Biochemist: The target is the energy transducer TonB from Cytophagales, possibly one domain of it: MKHYAFLFVMLMISCCRSAHAQQATVKVEIQDSTSRANRPVFTVTELPPEFPGGMRRLDGYITKNLRYPEAARKTGLEGRVFVSFIVTEQGKIEDAHVLKNLDPELDAEALRLIKSMPTWTPAKQAGQPVACRYNLPVNFRINR

The starting design is a 64-residue minibinder: QYEFERKEDDDSFEVFMMMLREYYEEQGGEENVSQRQKELFLKNFAYQFGVSDLLREKLKKVLQ

A model of the two together, with the target as the first chain:
């Protein structure tokens, strides 16, 4: 039974630290302060992220840089691969992944295309650059 | 042509639901997402994906 008193004292010490921390208005959400995954990531912003030179240039980038996998082209495999990624506060691409798989080779090419993009103009919220999730369909059509 | 357009709408709907689930998780649950945020989410989706009027109305109902 001597362990009950020890556990009770440790709980009381933890409670006092929590009460003291309530005065620290600069306290960031403690559960998330040590993880990169806990950085605020917006999905909806006042100013969306933008491909350098504008979103019309994104279409040109895709047209020029998309490599249709040979095996997929020979078998006539077509469709859209949907890629989700984060445009950071610095315009860098992070956490690129496929939302809906189509084919392993088409999925891999879509991911390569996204990861090779130049630095974006970051999204803005309340006048500040913020990390924002963007979703891009990559269209694979043979007669393009 | 009609079947092609339906298939794109079905794919876009499925992706919308995946994106919406991810959005709700990032916000800590659907209860933390206002109706205004839901409207803006749909607006951004439609801008990014070029949705048909029929699909847009279906998505509006999902968000209510």
């Amino acid at each position: 039974m001597k362990h009950y008193a020890f556990l009770f004292v440790m709980l009381m010490i933890s409670c006092c630290r929590s009460a003291h921390a309530q005065q620290a208005t600069v306290k960031v959400e403690i559960q998330d302060s040590t993880s990169r995954a806990n950085r605020p990531v917006f999905t909806v912003t006042e100013l969306p992220p933008e491909f350098p030179g504008g979103m019309r240039r994104l279409d040109g980038y895709i047209t020029k840089n998309l490599r249709y996998p040979e095996a997929a082209r020979k078998t006539g495999l077509e469709g859209r691969v949907f890629v989700s990624f984060i445009v950071t506060e610095q315009g860098k691409i992070e956490d690129a992944h496929v939302l809906k798989n189509l084919d392993p080779e088409l999925d891999a090419e879509a991911l390569r295309l996204i990861k090779s993009m130049p630095t974006w103009t970051p999204a803005k919220q309340a006048g500040q650059p913020v990390a924002c999730r963007y979703n891009l369909p990559v269209n694979f059509r043979i007669n393009r | 042509q009609y079947e092609f357009e339906r298939k794109e709408d079905d794919d876009s709907f499925e992706v919308f639901m995946m994106m919406l689930r991810e959005y709700y998780e990032e916000q800590g649950g659907e209860e933390n997402v206002s109706q205004r945020q839901k409207e803006l989410f749909l607006k951004n989706f439609a801008y990014q994906f070029g949705v048909s009027d029929l699909l847009r109305e279906k998505l509006k109902k999902v968000l209510q």

Where do they meet?

Structural biologist: The binder's first helix lies against target F82 and L99, with acidic side chains reaching target K100, R133 and R141. Its second helix covers target loop residues T43 and V44 and strand residues Y134, N135 and P137. All structures and binding effects here are computed, not measured.

Biochemist: In the first helix, binder D11 forms a salt bridge with target K100, and M19 rests against target L99 and N135. What is the impact of D11E/M19L?

Structural biologist: Predicted binding strength increases greatly, making this the running best. The longer E11 pairs with target R80 and touches F82, while L19 keeps methionine's partners. Elsewhere, binder Y47 gains target M55, and some contacts with target K100 and R133 disappear. Either swap could supply the gain.

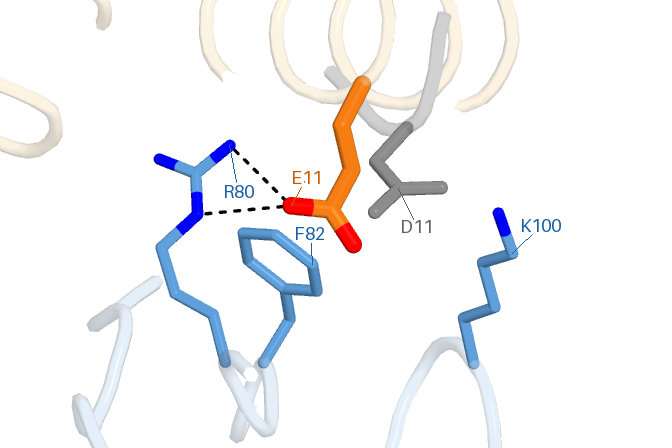
D11E near target R80, F82 and K100, with the old side chain gray, the new one orange and target residues blue. These views use one predicted model apiece and draw its polar contacts as dashes; the text goes by what most predictions agree on, which may be fewer bonds.

Biochemist: Binder F49, in the second helix, sits against target F82, N135 and P137. Would F49W be a step backward?

Structural biologist: Yes, predicted binding worsens. Tryptophan keeps those partners and adds a hydrogen bond to the target's N135 backbone, but its larger ring may fit less comfortably.

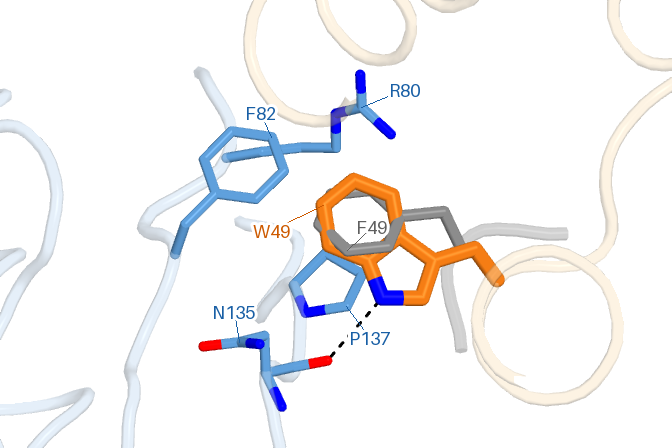
F49W beside target F82, N135 and P137.

Biochemist: Binder E8, in the first helix, touches target R80, hydrogen-bonds to it through the backbone, and pairs with target R141. Does E8R raise, lower or preserve binding?

Structural biologist: It is predicted to preserve it. The R80 contacts survive the charge reversal, and the lost salt bridge seems dispensable.

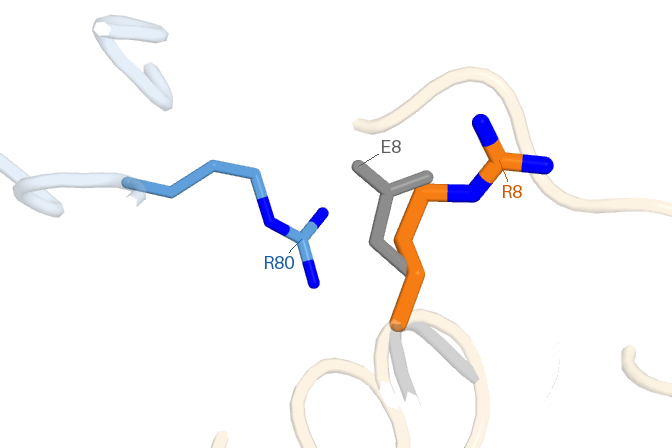
E8R by target R80, with the old binder laid onto the new pose.

Biochemist: Further along that helix, binder E26 hydrogen-bonds to target T43. Does E8T/E26L show enhanced affinity over the running best?

Structural biologist: No, predicted affinity is comparable. T8 retains only the backbone bond to target R80, and L26 just grazes target T43. Neither glutamate appears essential.

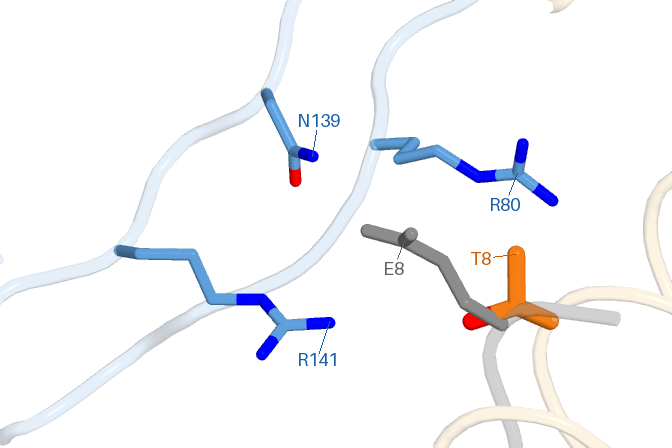
E8T with target R80, N139 and R141.

Biochemist: Binder N44, in the second helix, only brushes target T43, V44, T45 and P48. Does N44Q make the binder stick better?

Structural biologist: Yes, modelled binding improves, and this mutant becomes the running best. Q44 hydrogen-bonds to the target backbone at T43 and T45. The extra methylene probably brings its amide within reach of the loop.

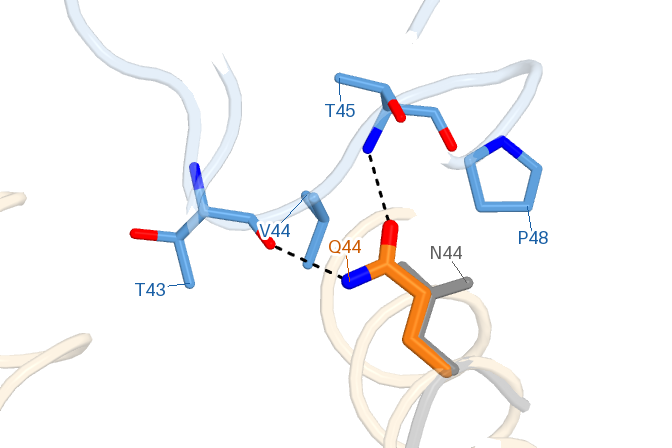
N44Q against target T43, V44, T45 and P48.

Biochemist: In the running best, first-helix residues F4 and D10 have no steady target partner. Is F4E/D10E harmful or helpful?

Structural biologist: Neither; the prediction is roughly neutral. E4 forms a salt bridge with target R141, while E10 stays unengaged. An exposed charge pair may earn little in competition with water.

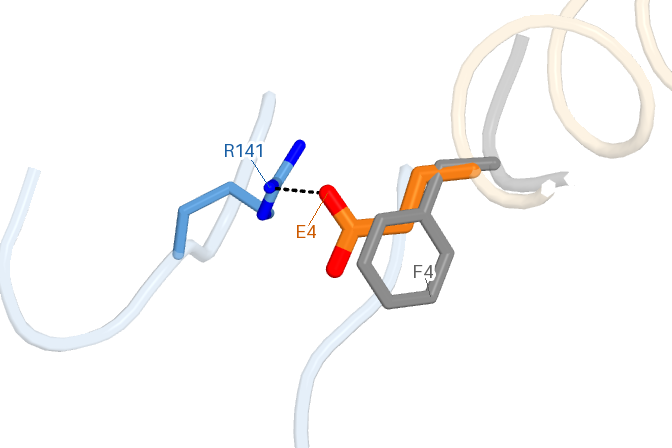
F4E near target R141.

Biochemist: Binder S12 hydrogen-bonds to target R80, Q44 holds the target loop's backbone, and Y47 touches target M55. How does S12D/Q44F/Y47G affect binding?

Structural biologist: Computed binding strength is essentially unaffected. D12 pairs with target R80, F44 lies against target V44, T45 and P48, and G47 loses contact. Binder Q48 also gains a hydrogen bond to target N135. Gains and losses may cancel.

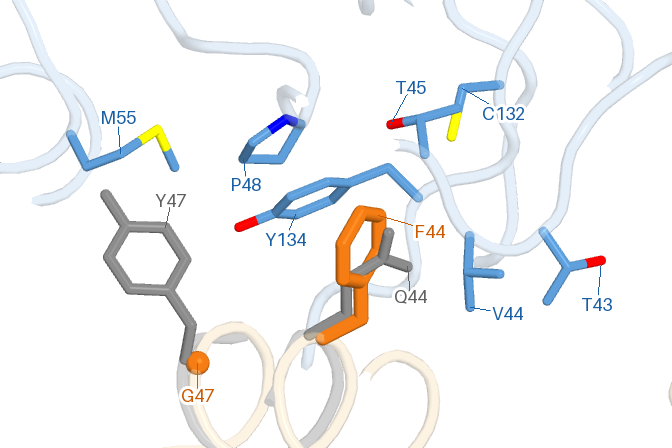
Q44F/Y47G with target V44, T45, P48 and M55.

Biochemist: Binder V15 contacts target F82, Y23 meets target T43 and V44, and Q48 leans on target Y134. Would V15L/Y23L/Q48Y be a step backward?

Structural biologist: Yes, predicted binding worsens sharply. L15 adds target L99, and L23 loses target V44. Y48 bonds to the target's P49 backbone and spreads over M55, L58, W120, Y134 and L136. A larger footprint need not mean a better fit, though no single swap can be blamed.

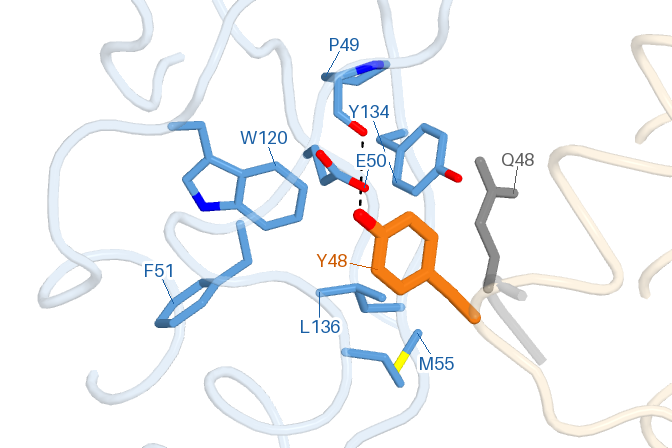
Q48Y among target P49, M55, W120, Y134 and L136.

Biochemist: Consider E8W/Q37V/Q48Y. Binder E8 touches target R80, Q37 skims target V44, and Q48 meets target Y134. Does this raise, lower or preserve binding?

Structural biologist: It lowers predicted binding greatly. W8 adds target R141, V37 settles against target V44, and Y48 reaches the same hydrophobic patch, now bonding to the target's F51 backbone. Q48Y is the shared suspect, but the contacts don't explain the loss.

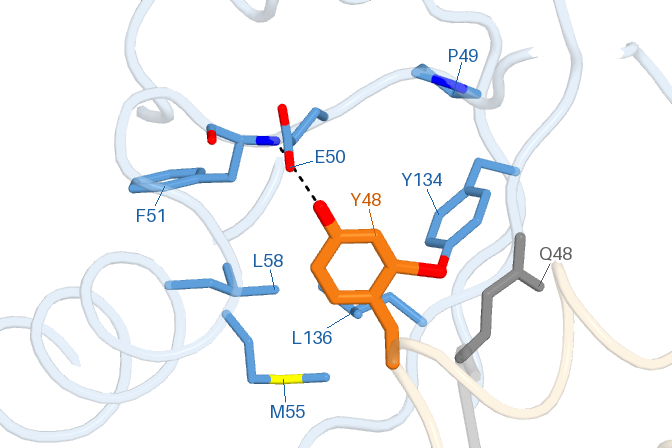
Q48Y among target F51, M55, L58, Y134 and L136.

Biochemist: Binder E11 engages target R80 and F82, L19 contacts target L99 and N135, and R36 grazes target E46. Does E11W/L19Q/R36S enhance affinity?

Structural biologist: No, expected affinity is greatly diminished. The mutant cannot be placed reliably on the target, so its contacts are unknown. Removing a salt bridge while making a hydrophobic contact polar is a plausible cause.

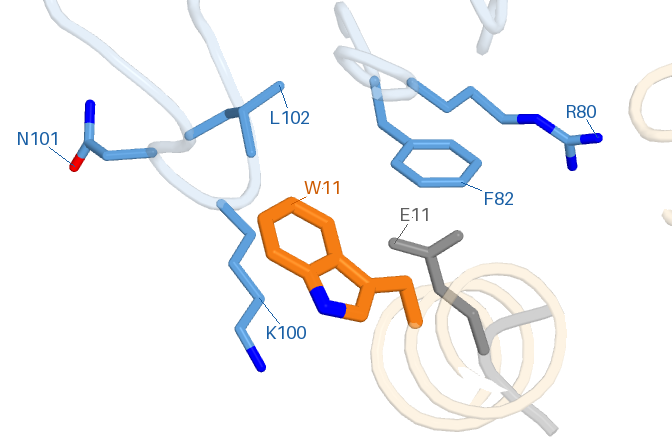
E11W in an uncertain placement near target R80, F82 and K100.

Biochemist: Binder Q44 bonds to target T43 and T45, Y47 touches target M55, and Q48 touches target Y134. Does Q44M/Y47K/Q48E make it stick better?

Structural biologist: No, it makes modelled binding worse. M44 rests on target V44 and P48, K47 pairs with target E50, and E48 adds a bond to the target's N135 backbone. These apparently fail to repay the lost loop hydrogen bonds and M55 contact.

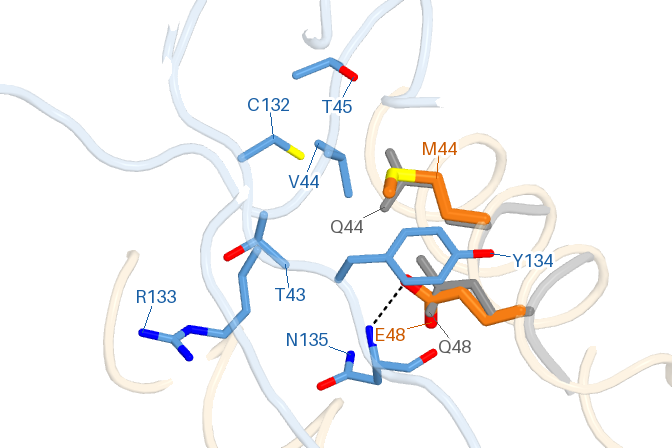
Q44M/Q48E with target T43, V44, T45, Y134 and N135.

Biochemist: Binder F41, in the second helix, covers target T43 and V44. Is F41V harmful or helpful?

Structural biologist: Very harmful, by prediction. Valine scarcely reaches target V44, binder Y23 loses that residue, and Q44 loses its bond to target T45. The phenyl ring probably seats the loop for its neighbors.

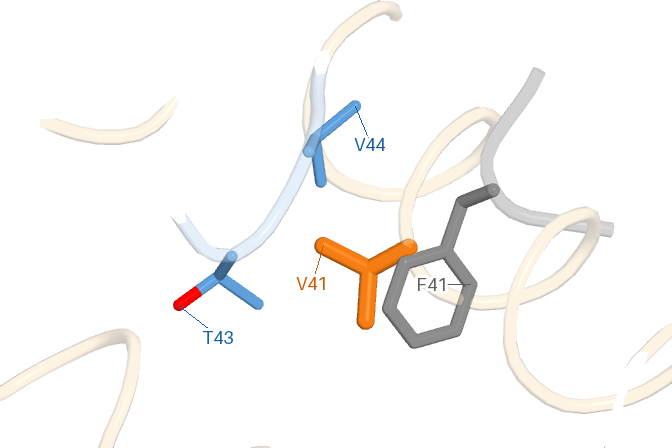
F41V beside target T43 and V44.

Biochemist: Binder L19 lies against target L99 and N135. What is the impact of L19H?

Structural biologist: Predicted binding strength decreases steeply. Histidine touches target R133 and N135 but abandons L99, and new contacts from binder E14 and E22 don't rescue it. A polar ring seems a poor replacement for leucine's hydrophobic packing.

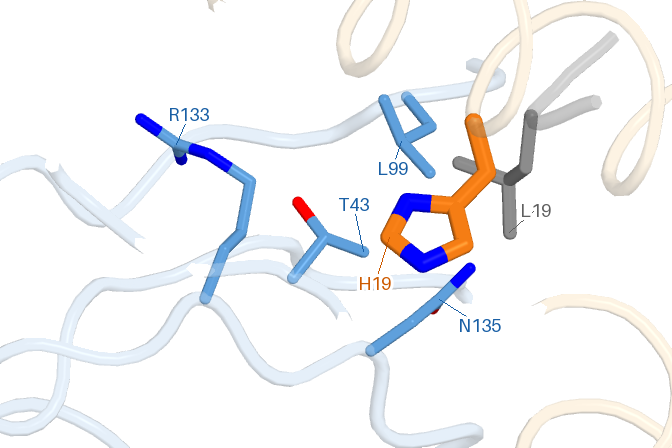
L19H with target L99, R133 and N135.

Biochemist: Binder E11 pairs with target R80, and Q44 bonds to target T43 and T45. Would E11R/Q44R be a step backward?

Structural biologist: Yes, a long one in the predictions. R11 keeps target F82 but trades the salt bridge for a bond to R80's backbone. R44 touches target P48 and loses both loop bonds. Positive charge near target R80 and K100 may add to the cost.

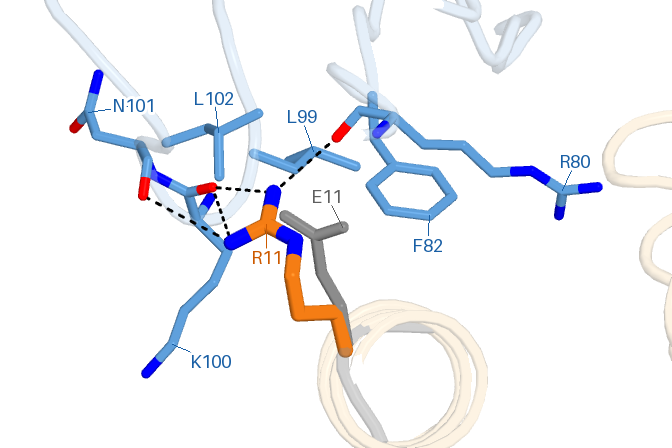
E11R near target R80, F82 and K100, with the old binder laid onto the new pose.

Biochemist: Binder E8 contacts target R80, V15 meets target F82, and R36 brushes target E46. Does E8D/V15A/R36A raise, lower or preserve binding?

Structural biologist: It lowers computed binding greatly. D8 adds a salt bridge to target R141, A15 still touches target F82, and A36 has no steady partner. Since position 8 tolerates other changes, I suspect thinner packing from A15, though that swap isn't isolated.

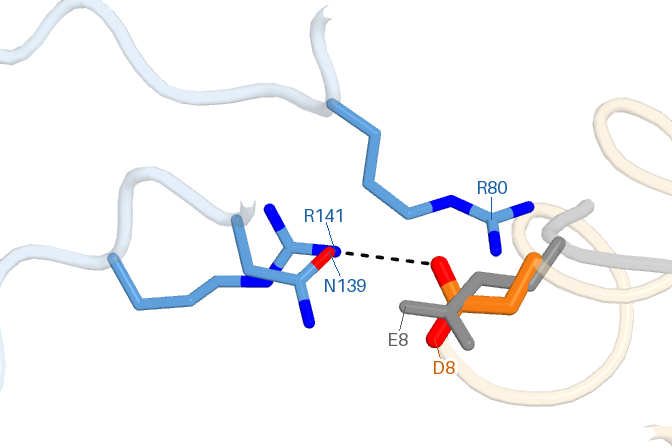
E8D with target R80, N139 and R141.

Biochemist: Binder V15 sits on target F82, E26 bonds to target T43, and F41 covers target T43 and V44. Does V15L/E26L/F41Y enhance affinity?

Structural biologist: No, predicted affinity is much diminished. L15 adds target L99, L26 loses the hydrogen bond, Y41 keeps both partners, and binder L19 loses target N135. E26L is tolerated in an earlier mutant, so crowding at 15 or the new hydroxyl at 41 seems likelier to matter.

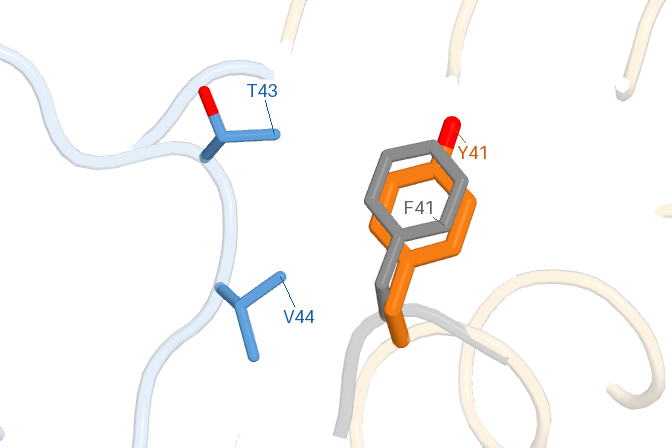
F41Y against target T43 and V44.

Biochemist: Binder Y2, in the opening loop, and F4 lack steady contacts, while F49 meets target F82, N135 and P137. Does Y2T/F4E/F49I make it stick better?

Structural biologist: Yes, modelled binding improves, giving a new running best. T2 stays free, E4 pairs with target R141, I49 keeps phenylalanine's partners, and binder E14 regains packing against target K100. Given the neutral F4E/D10E result, the smaller, branched isoleucine may be what helps, but the credit remains shared.

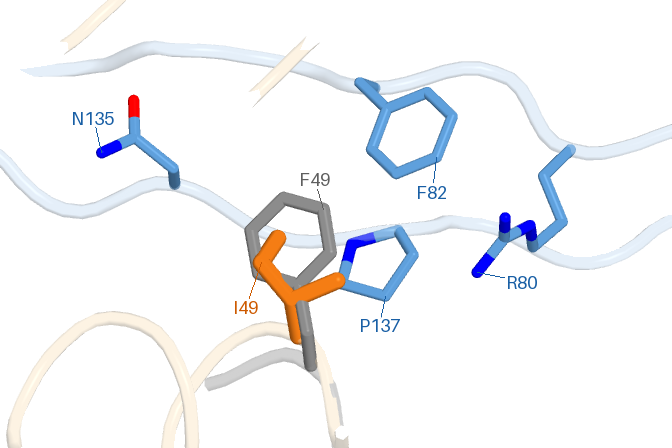
F49I beside target F82, N135 and P137.

Biochemist: Binder Q44 still bonds to target T43 and T45, and Q48 now bonds to the target's N135 backbone besides touching Y134. Is Q44Y/Q48I harmful or helpful?

Structural biologist: Severely harmful, the predictions say. Y44 contacts target V44 and P48 but keeps only the T45 bond. I48 touches target Y134 and L136, and both it and I49 lose target N135. Giving up the amides' hydrogen bonds probably contributes.

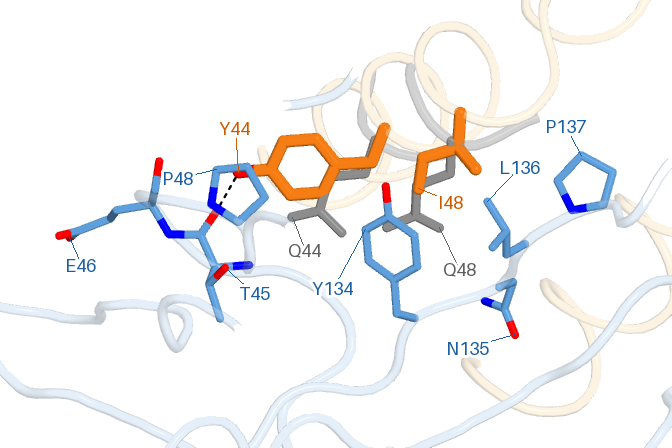
Q44Y/Q48I with target T45, P48, Y134, N135 and L136.

Biochemist: Binder Y47 rests on target M55, and Q48 engages target Y134 and N135. What does Y47L/Q48L do?

Structural biologist: Predicted binding strength decreases. L47 loses contact, while L48 meets target Y134 and L136 but cannot supply the side-chain hydrogen bond. Binder I49 again loses target N135, suggesting that glutamine helps align this helix along the strand.

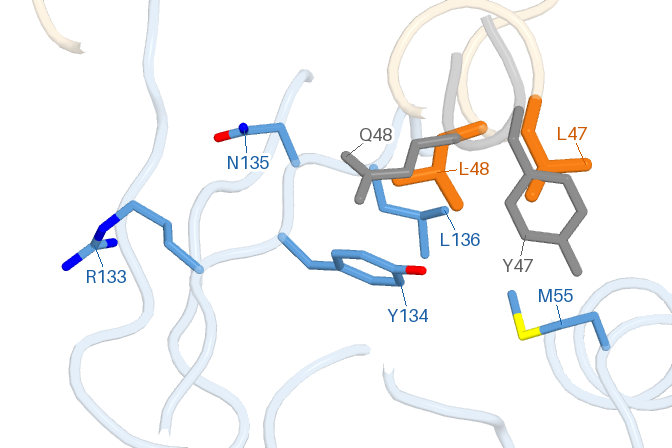
Y47L/Q48L with target M55, Y134, N135 and L136.

Biochemist: Which design is best overall?

Structural biologist: The one carrying Y2T/F4E/D11E/M19L/N44Q/F49I, which has a confidently modelled interface and is predicted to bind far better than the start: QTEEERKEDDESFEVFMMLLREYYEEQGGEENVSQRQKELFLKQFAYQIGVSDLLREKLKKVLQ

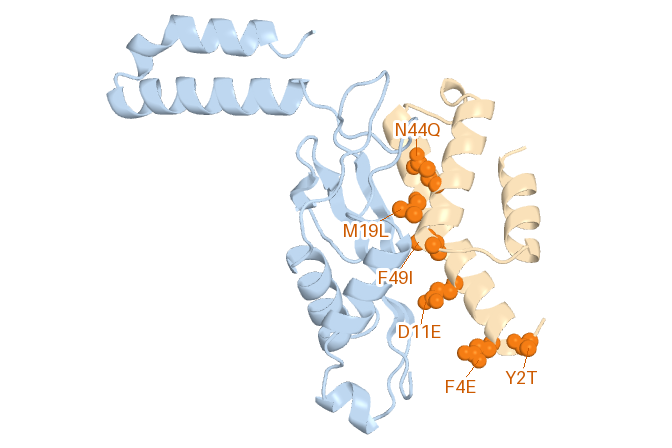
The final complex, with the target pale blue, the binder pale orange and side chains that differ from the start as orange spheres.

Biochemist: So what does this target want from a binder?

Structural biologist: The predictions favor closely sized hydrophobic side chains: binder V15 on target F82, L19 on target L99, F41 over target T43 and V44, and I49 by target F82 and P137. Around them, they favor glutamate at 11 facing target R80, and glutamines at 44 and 48 reaching the target's backbone. Single swaps support L19, F41 and Q44, while the other preferences rest on combined mutants.

Binder position 8 is forgiving, and salt bridges to target R141 seem to matter little. The predictions disfavor polar residues at 19, a small side chain at 41 and tryptophan at 49. Every mutant that resizes V15 or replaces Q48 also fares worse in the models, even when it touches more of the target.